The target is phosphopantetheine adenylyltransferase from Moorella thermoacetica, an enzyme of coenzyme A biosynthesis. The site combines helices and loops, with both hydrophobic and polar side chains, and a 64-residue minibinder lies against it with two helices.

Target sequence: MKVAVYPGTFDPITNGHLDIIRRAVSIFDRVVVGVAADNYKKTLFSLEERVELVRTVTRDIPGVTVKSFSGLLVDFARREEAVAIVRGLRAVSDFEYEFQMSIMNKKLASDLETVFLMTATEYSFLSSSIIRQAASLGGCIHGLVPPEVERVLLKRYGFL

Starting binder: HSMTKEEELKFHKTLFIGAGMELKDILNDGSMSEEVKERELKFTLESMKVIDKEIKKLEKEINQ

Co-folded model of the target and the binder:
């Protein structure tokens, strides 16, 4: 059985993230989506809210489990008995950072690989941050996030 | 139903404005480390370029 972890803040989960998850379960037998508790900036949604949104939108995808984690990513991956960390690549600028992080993670856990999945073209400019800002304007975000997430975002900003 | 080209243009213009707001928030966030700020700015600027190209493409198609 080959297990991978897919870490992120997911504030909120987007269709770009969901695309990566669906492709990861076609490669690995199980994908643990790791919702990071430790964030460098303030989140719109609480840790519990982010975990629940991820669970809701992945409920019908076989081989997905969702857990929160704090501390080092490699320690989380070890606890889950993962063979790989999955990351999405959107742009060349992401690659330099992600490559540096993969080297560091390999030094910390030599038996753990990083697998990069290229983000689909229609999601290459997406981030949860840009989507949150567009939603805060009452703008249409249809197709950028799952419908359940769209409703929650619009309600949070008072448009529902 | 699929969006009309005019609806699609409005959609991308809203994303462009949202990205601009994010850029401002990153620049003004005193709690963000310089390393994180640099990465977030770089991505946000790249996103704005991609969105702007789509806006210009759609404007040409609408005006044909």
């Amino acid at each position: 059985m080959k297990v991978a972890v897919y870490p992120g803040t997911f504030d909120p989960i987007t269709n770009g993230h969901l695309d990566i998850i669906r492709r990861a379960v076609s490669i690995f037998d199980r994908v643990v989506v790791g919702v990071a508790a430790d964030n460098y900036k303030k989140t719109l949604f609480s840790l519990e809210e982010r975990v629940e949104l991820v669970r809701t939108v992945t409920r019908d995808i076989p081989g997905v489990t969702v857990k929160s984690f704090s501390g080092l990513l490699v320690d989380f991956a070890r606890r889950e008995e993962a063979v790989a960390i999955v990351r999405g690549l959107r742009a060349v600028s992401d690659f330099e950072y992600e490559f540096q992080m993969s080297i560091m993670n390999k030094k910390l856990a030599s038996d753990l690989e990083t697998v990069f999945l290229m983000t689909a073209t229609e999601y290459s400019f997406l981030s949860s941050s840009i989507i949150r800002q567009a939603a805060s304007l009452g703008g249409c975000i249809h197709g950028l996030v799952p419908p359940e997430v769209e409703r929650v975002l619009l309600k949070r900003y008072g448009f529902l | 139903h699929s969006m009309t080209k005019e609806e699609e243009l409005k959609f991308h213009k809203t994303l462009f404005i949202g990205a601009g707001m994010e850029l401002k928030d990153i620049l003004n966030d005193g709690s963000m480390s310089e390393e994180v700020k640099e990465r977030e700015l770089k991505f946000t600027l790249e996103s704005m370029k991609v969105i702007d190209k789509e806006i210009k493409k759609l404007e040409k198609e609408i005006n044909q």

All structures and binding outcomes here come from computation, not from experiment.

## Round 1: D25S

Is predicted binding enhanced by D25S? No, it is essentially unaltered, and the starting design remains the running best.

In the binder's first helix, D25 hydrogen bonds to target Q133. The shorter serine only grazes that residue, which suggests the bond is dispensable.

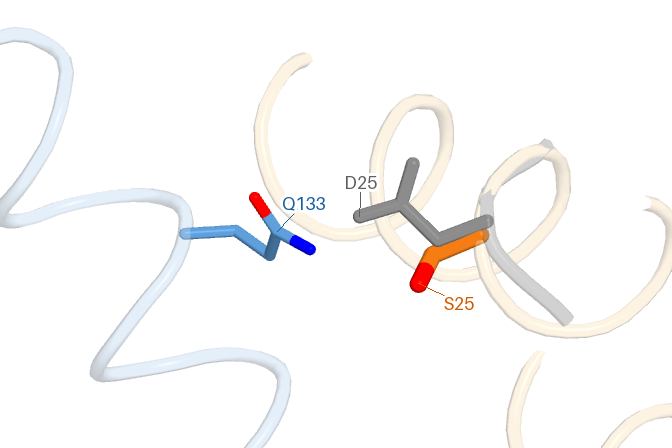
D25S beside target Q133, with the old side chain gray, the new one orange and the target blue. Each close-up shows one of several predicted models, with close polar atoms joined by dashes; only those that persist from model to model count as bonds in the text.

## Round 2: I51Q

What would you expect from I51Q? Expect roughly unchanged binding, so the mutation is set aside.

I51, in the binder's second helix, rests against target F125, whereas polar glutamine only brushes target L126. Binder L15 shifts from F125 to L126 and binder E46 picks up F125, perhaps offsetting the loss.

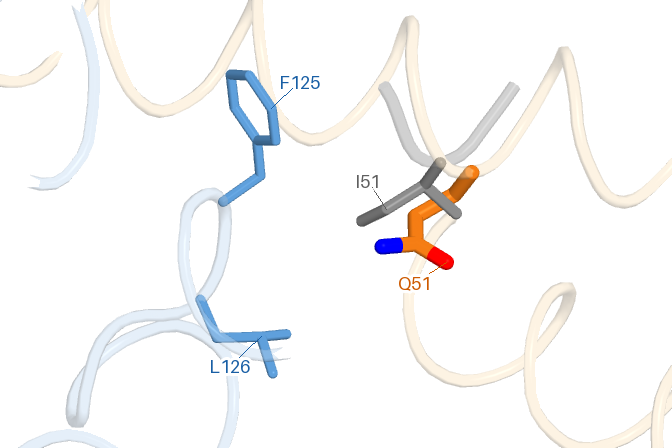
I51Q with target F125 and L126.

## Round 3: D25L

Is D25L worth synthesizing for tighter binding? No, it is predicted to bind worse than the running best.

Leucine gives up the hydrogen bond to target Q133 and hardly reaches it. Serine loses that bond harmlessly, so the likelier problem is a larger, greasy side chain with little to bury it.

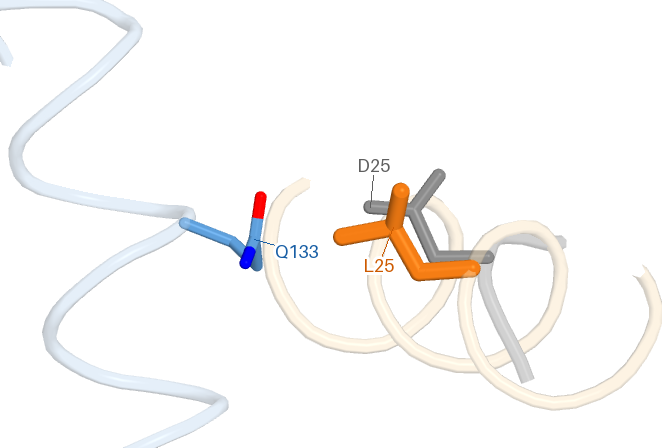
D25L with target Q133.

## Round 4: F43R

If you introduce F43R, does predicted binding go down? Yes, it drops.

The ring of F43, on the binder's second helix, nestles among target R90, F125, L126 and S127. Arginine forms a salt bridge to target D94 instead, and binder S47 gains a hydrogen bond to R90. Lost packing and a positive charge close to R90 probably outweigh both gains.

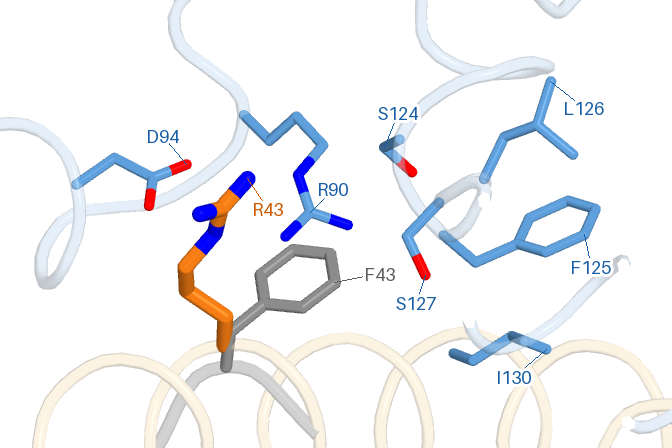
F43R with target R90, D94, F125, L126 and S127.

## Round 5: E46K

Does E46K enhance modelled binding? Yes, it does, and this variant becomes the running best.

On the binder's second helix, glutamate's hydrogen bond to target S93 gives way to lysine lying against target V92, a contact that suits its long hydrocarbon stem. Binder F43 trades target F125 for V92, binder L15 trades F125 for target L126, and binder K42 leaves S93. With so much shifting, the source of the gain is uncertain.

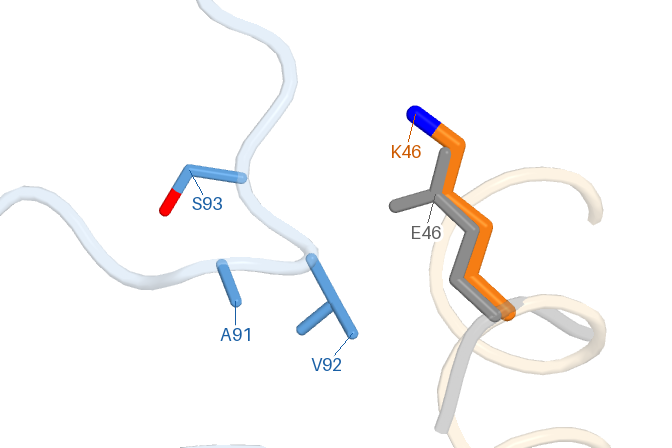
E46K with target A91, V92 and S93.

## Round 6: E22V

What would you expect if E22V were added? Expect far weaker binding than with the running best.

From the first helix, binder E22 forms a salt bridge with target K41, hydrogen bonds to target Q133 and touches target S129. Valine fits against the target's S129, I130 and Q133 but can make neither polar interaction, which probably explains the large loss.

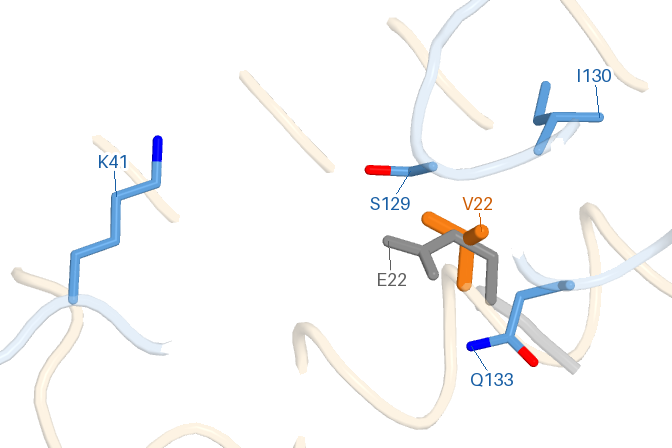
E22V with target K41, S129, I130 and Q133.

## Round 7: I51M

Is I51M worth making if you want tighter binding? No, the prediction is that it binds worse.

In the running best, binder I51 sits against target F125 and L126. Methionine only skims these and target I130, although binder F43 and S47 gain contact with F125. Binder E40 also loses its salt bridge to target K41, so the cost may not be purely local.

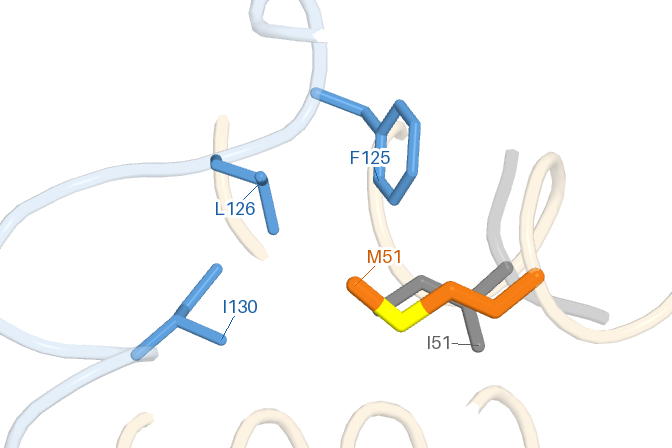
I51M with target F125, L126 and I130.

## Round 8: G18A

Does computed binding go down with G18A? No, it holds steady, and the running best keeps glycine.

G18, in the binder's first helix, scarcely meets the target. Alanine's methyl group reaches target Q133 and A134, but binder V36 and E40 lose their hold on target Y40. There seems to be room for a methyl, without a net reward.

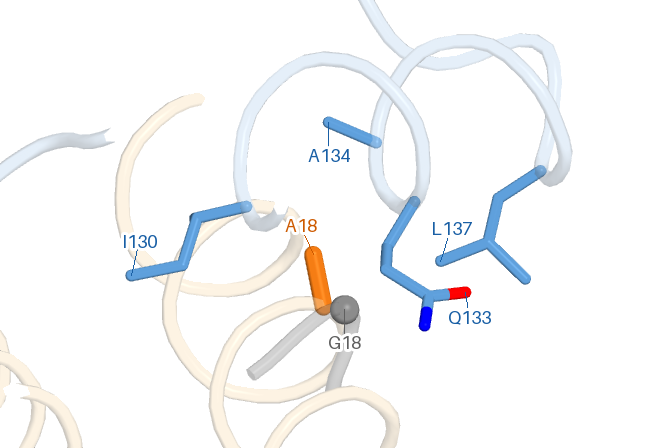
G18A with target I130, Q133, A134 and L137.

## Round 9: R39E

Is predicted binding enhanced by R39E? No, it is diminished.

R39, on the binder's second helix, leans on target Y97. Glutamate keeps that contact but brings a negative charge near target D94, making repulsion the likely cause.

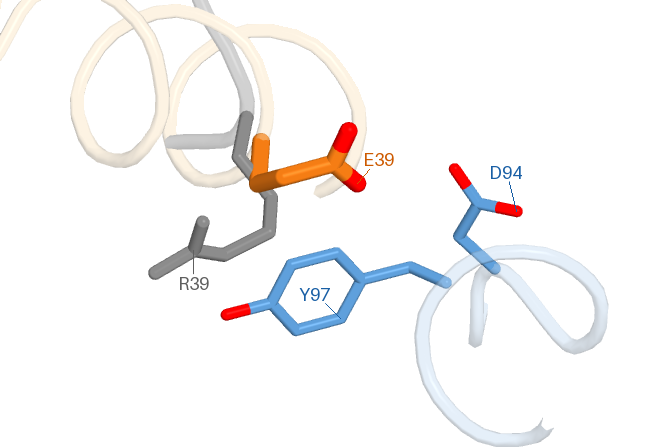
R39E with target D94 and Y97.

## Round 10: F11R

What should you expect of F11R? Expect about the same binding, so the running best stands.

F11, in the binder's first helix, contacts target Y123, C140 and L144. Arginine retains C140 and L144 and exchanges Y123 for a hydrogen bond to the backbone of target H142. An aromatic ring appears unnecessary here.

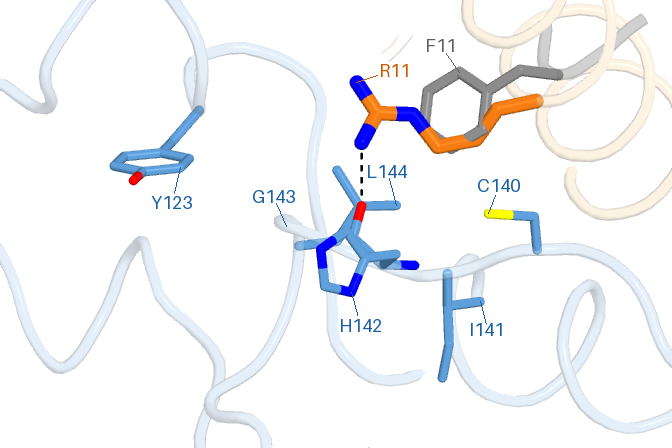
F11R with target Y123, C140, H142 and L144.

## Round 11: M32W

Would M32W be worth synthesizing for a tighter hold? No, its modelled binding is worse.

M32, in the loop between the binder's helices, lies against target K41. Tryptophan touches target Y40 too, but binder E40 loses both its Y40 contact and its salt bridge to K41. The bulky ring may displace a more useful neighbor.

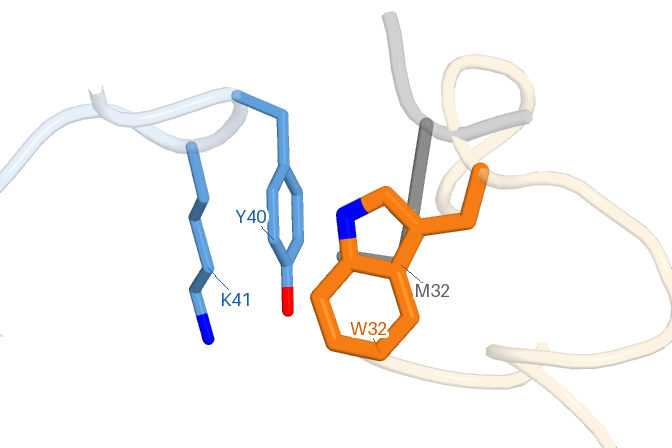
M32W with target Y40 and K41.

## Round 12: F11Q

So if you introduce F11Q, does predicted binding go down? No, it goes up, and E46K+F11Q becomes the running best.

Glutamine gives up the ring's packing against target Y123 and C140, keeps target L144, and hydrogen bonds to the backbone of target C140 and H142. Binder L15 meanwhile moves from target L126 to F125 and L144. Arginine bonds only to H142 and brings no gain, so the amide may match this loop's backbone better.

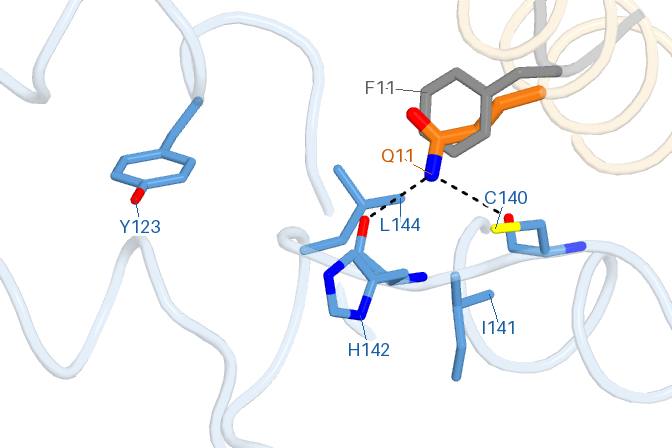
F11Q with target Y123, C140, H142 and L144.

## Round 13: S31E

Does S31E enhance computed binding? No, it is essentially unaltered, and serine stays.

Neither side chain at this binder loop position makes lasting contact with the target. Binder H1 and M3 pick up contacts with target H142, to no evident benefit.

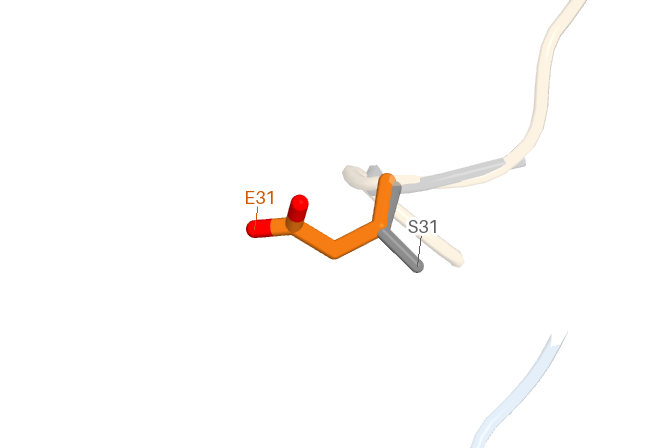
S31E, with no target residue near enough to draw.

## Round 14: K46D

What would you expect from K46D? Expect roughly unchanged binding, with lysine staying in the running best.

Aspartate only grazes target S93, and both it and binder F43 are out of touch with target V92. That argues against positive charge or V92 packing being essential, and leaves the gain from E46K without a clear explanation.

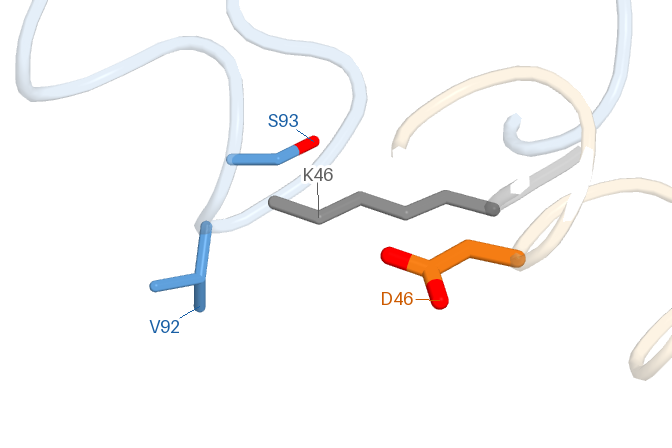
K46D with target V92 and S93.

## Round 15: H1N

Is H1N worth making for tighter binding? Probably not, as predicted binding looks unchanged.

At the binder's tip, histidine merely brushes target H142, and asparagine has no lasting contact. There seems to be little here to lose.

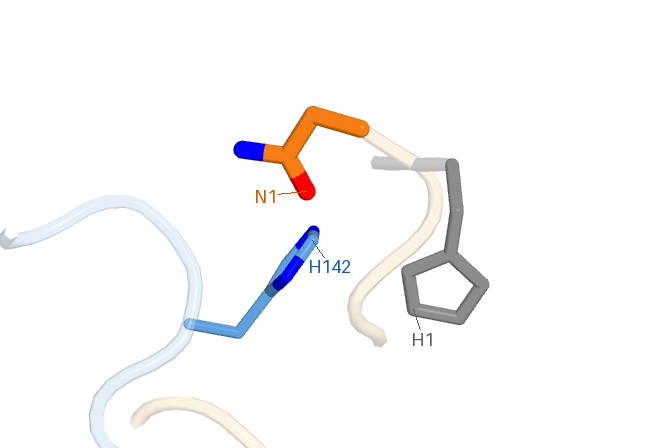
H1N with target H142.

## Round 16: K46N

Does modelled binding fall with K46N? No, it holds steady, and lysine is retained.

Asparagine gives up target V92 and hardly reaches target A91. Binder F43 swaps V92 for target L126, and binder E40 loses its salt bridge to target K41, so that bridge alone is unlikely to explain the I51M and M32W results.

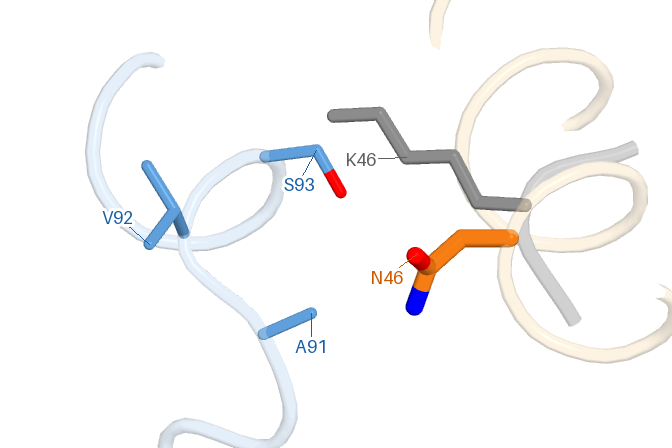
K46N with target A91, V92 and S93.

## Round 17: L15F

Is predicted binding enhanced by L15F? No, it is diminished.

L15, on the binder's first helix, fits a hydrophobic patch of target F125, I130 and L144. Phenylalanine keeps these and adds target A134, but binder Q11 loses contact with L144. The larger ring may crowd a space that leucine already fills.

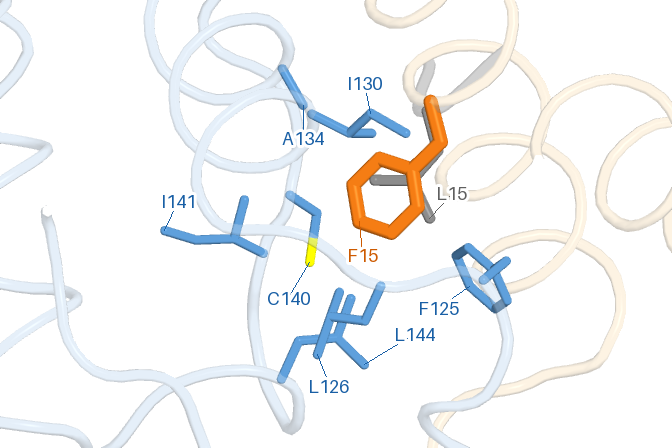
L15F with target F125, I130, A134 and L144.

## Round 18: G18A

What would you expect from G18A now that the binder carries F11Q? Expect little change in binding, so glycine stays.

Alanine again settles against target Q133 and A134, which glycine only skims. This time binder I17 loses contact with target L137, possibly cancelling any benefit.

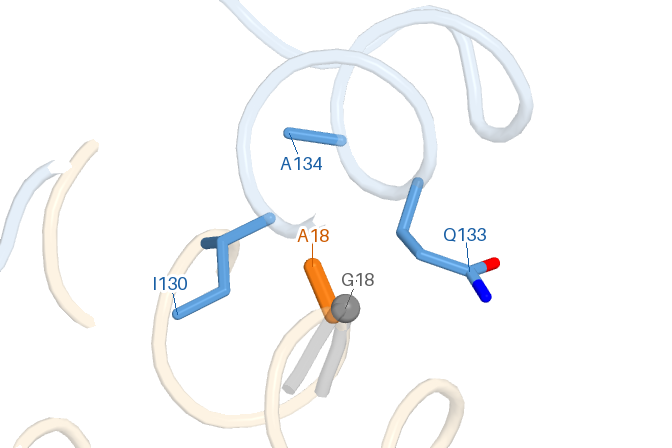
G18A with target I130, Q133 and A134.

## Round 19: S47A

Is S47A worth synthesizing for tighter binding? Probably not, since computed binding looks unchanged.

S47, on the binder's second helix, touches target F125 and hydrogen bonds to its backbone. Alanine keeps only the packing, which suggests the bond contributes little overall.

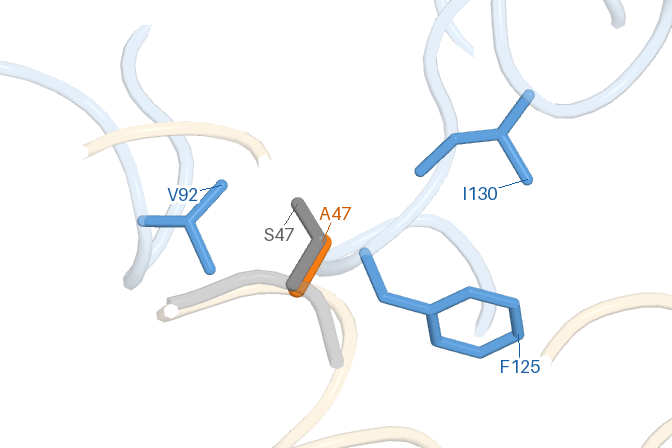
S47A with target V92, F125 and I130.

## What this target wants

The overall best is E46K+F11Q, which has a confidently modelled interface and is predicted to bind far better than the start.

Final binder: HSMTKEEELKQHKTLFIGAGMELKDILNDGSMSEEVKERELKFTLKSMKVIDKEIKKLEKEINQ

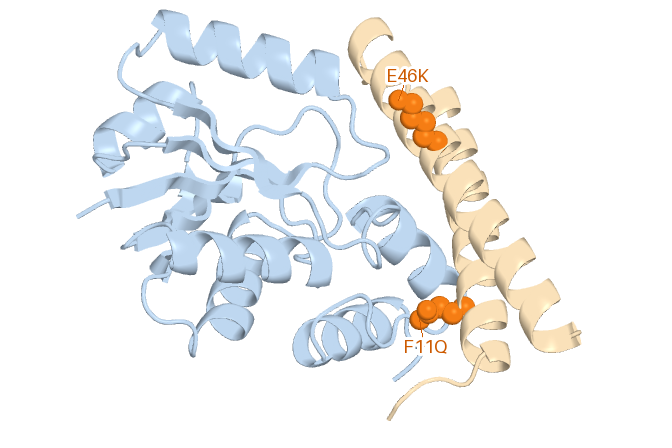
The final complex, with the target pale blue, the binder pale orange and the side chains from E46K+F11Q as orange spheres.

On the binder's first helix, the predictions favor polar anchors around a hydrophobic center. Glutamine at 11 bonds to the backbone of target C140 and H142, and glutamate at 22 pairs with target K41 and Q133. Between them, leucine at 15 covers target F125, I130 and L144.

On the second helix, they favor phenylalanine at 43 against target R90 and S127, arginine at 39 on target Y97, and isoleucine at 51 on target F125, though glutamine is tolerated there. Lysine beats glutamate at 46, yet aspartate and asparagine do about as well as lysine. Binder positions 1, 18, 31 and 47 accept the mutations tried without gain.

The predictions argue most strongly against trading binder E22's polar interactions for packing alone. They also disfavor like charges near target R90 or D94, leucine at binder position 25, methionine at 51, and bulky rings at 15 or 32, even where those rings touch more of the target.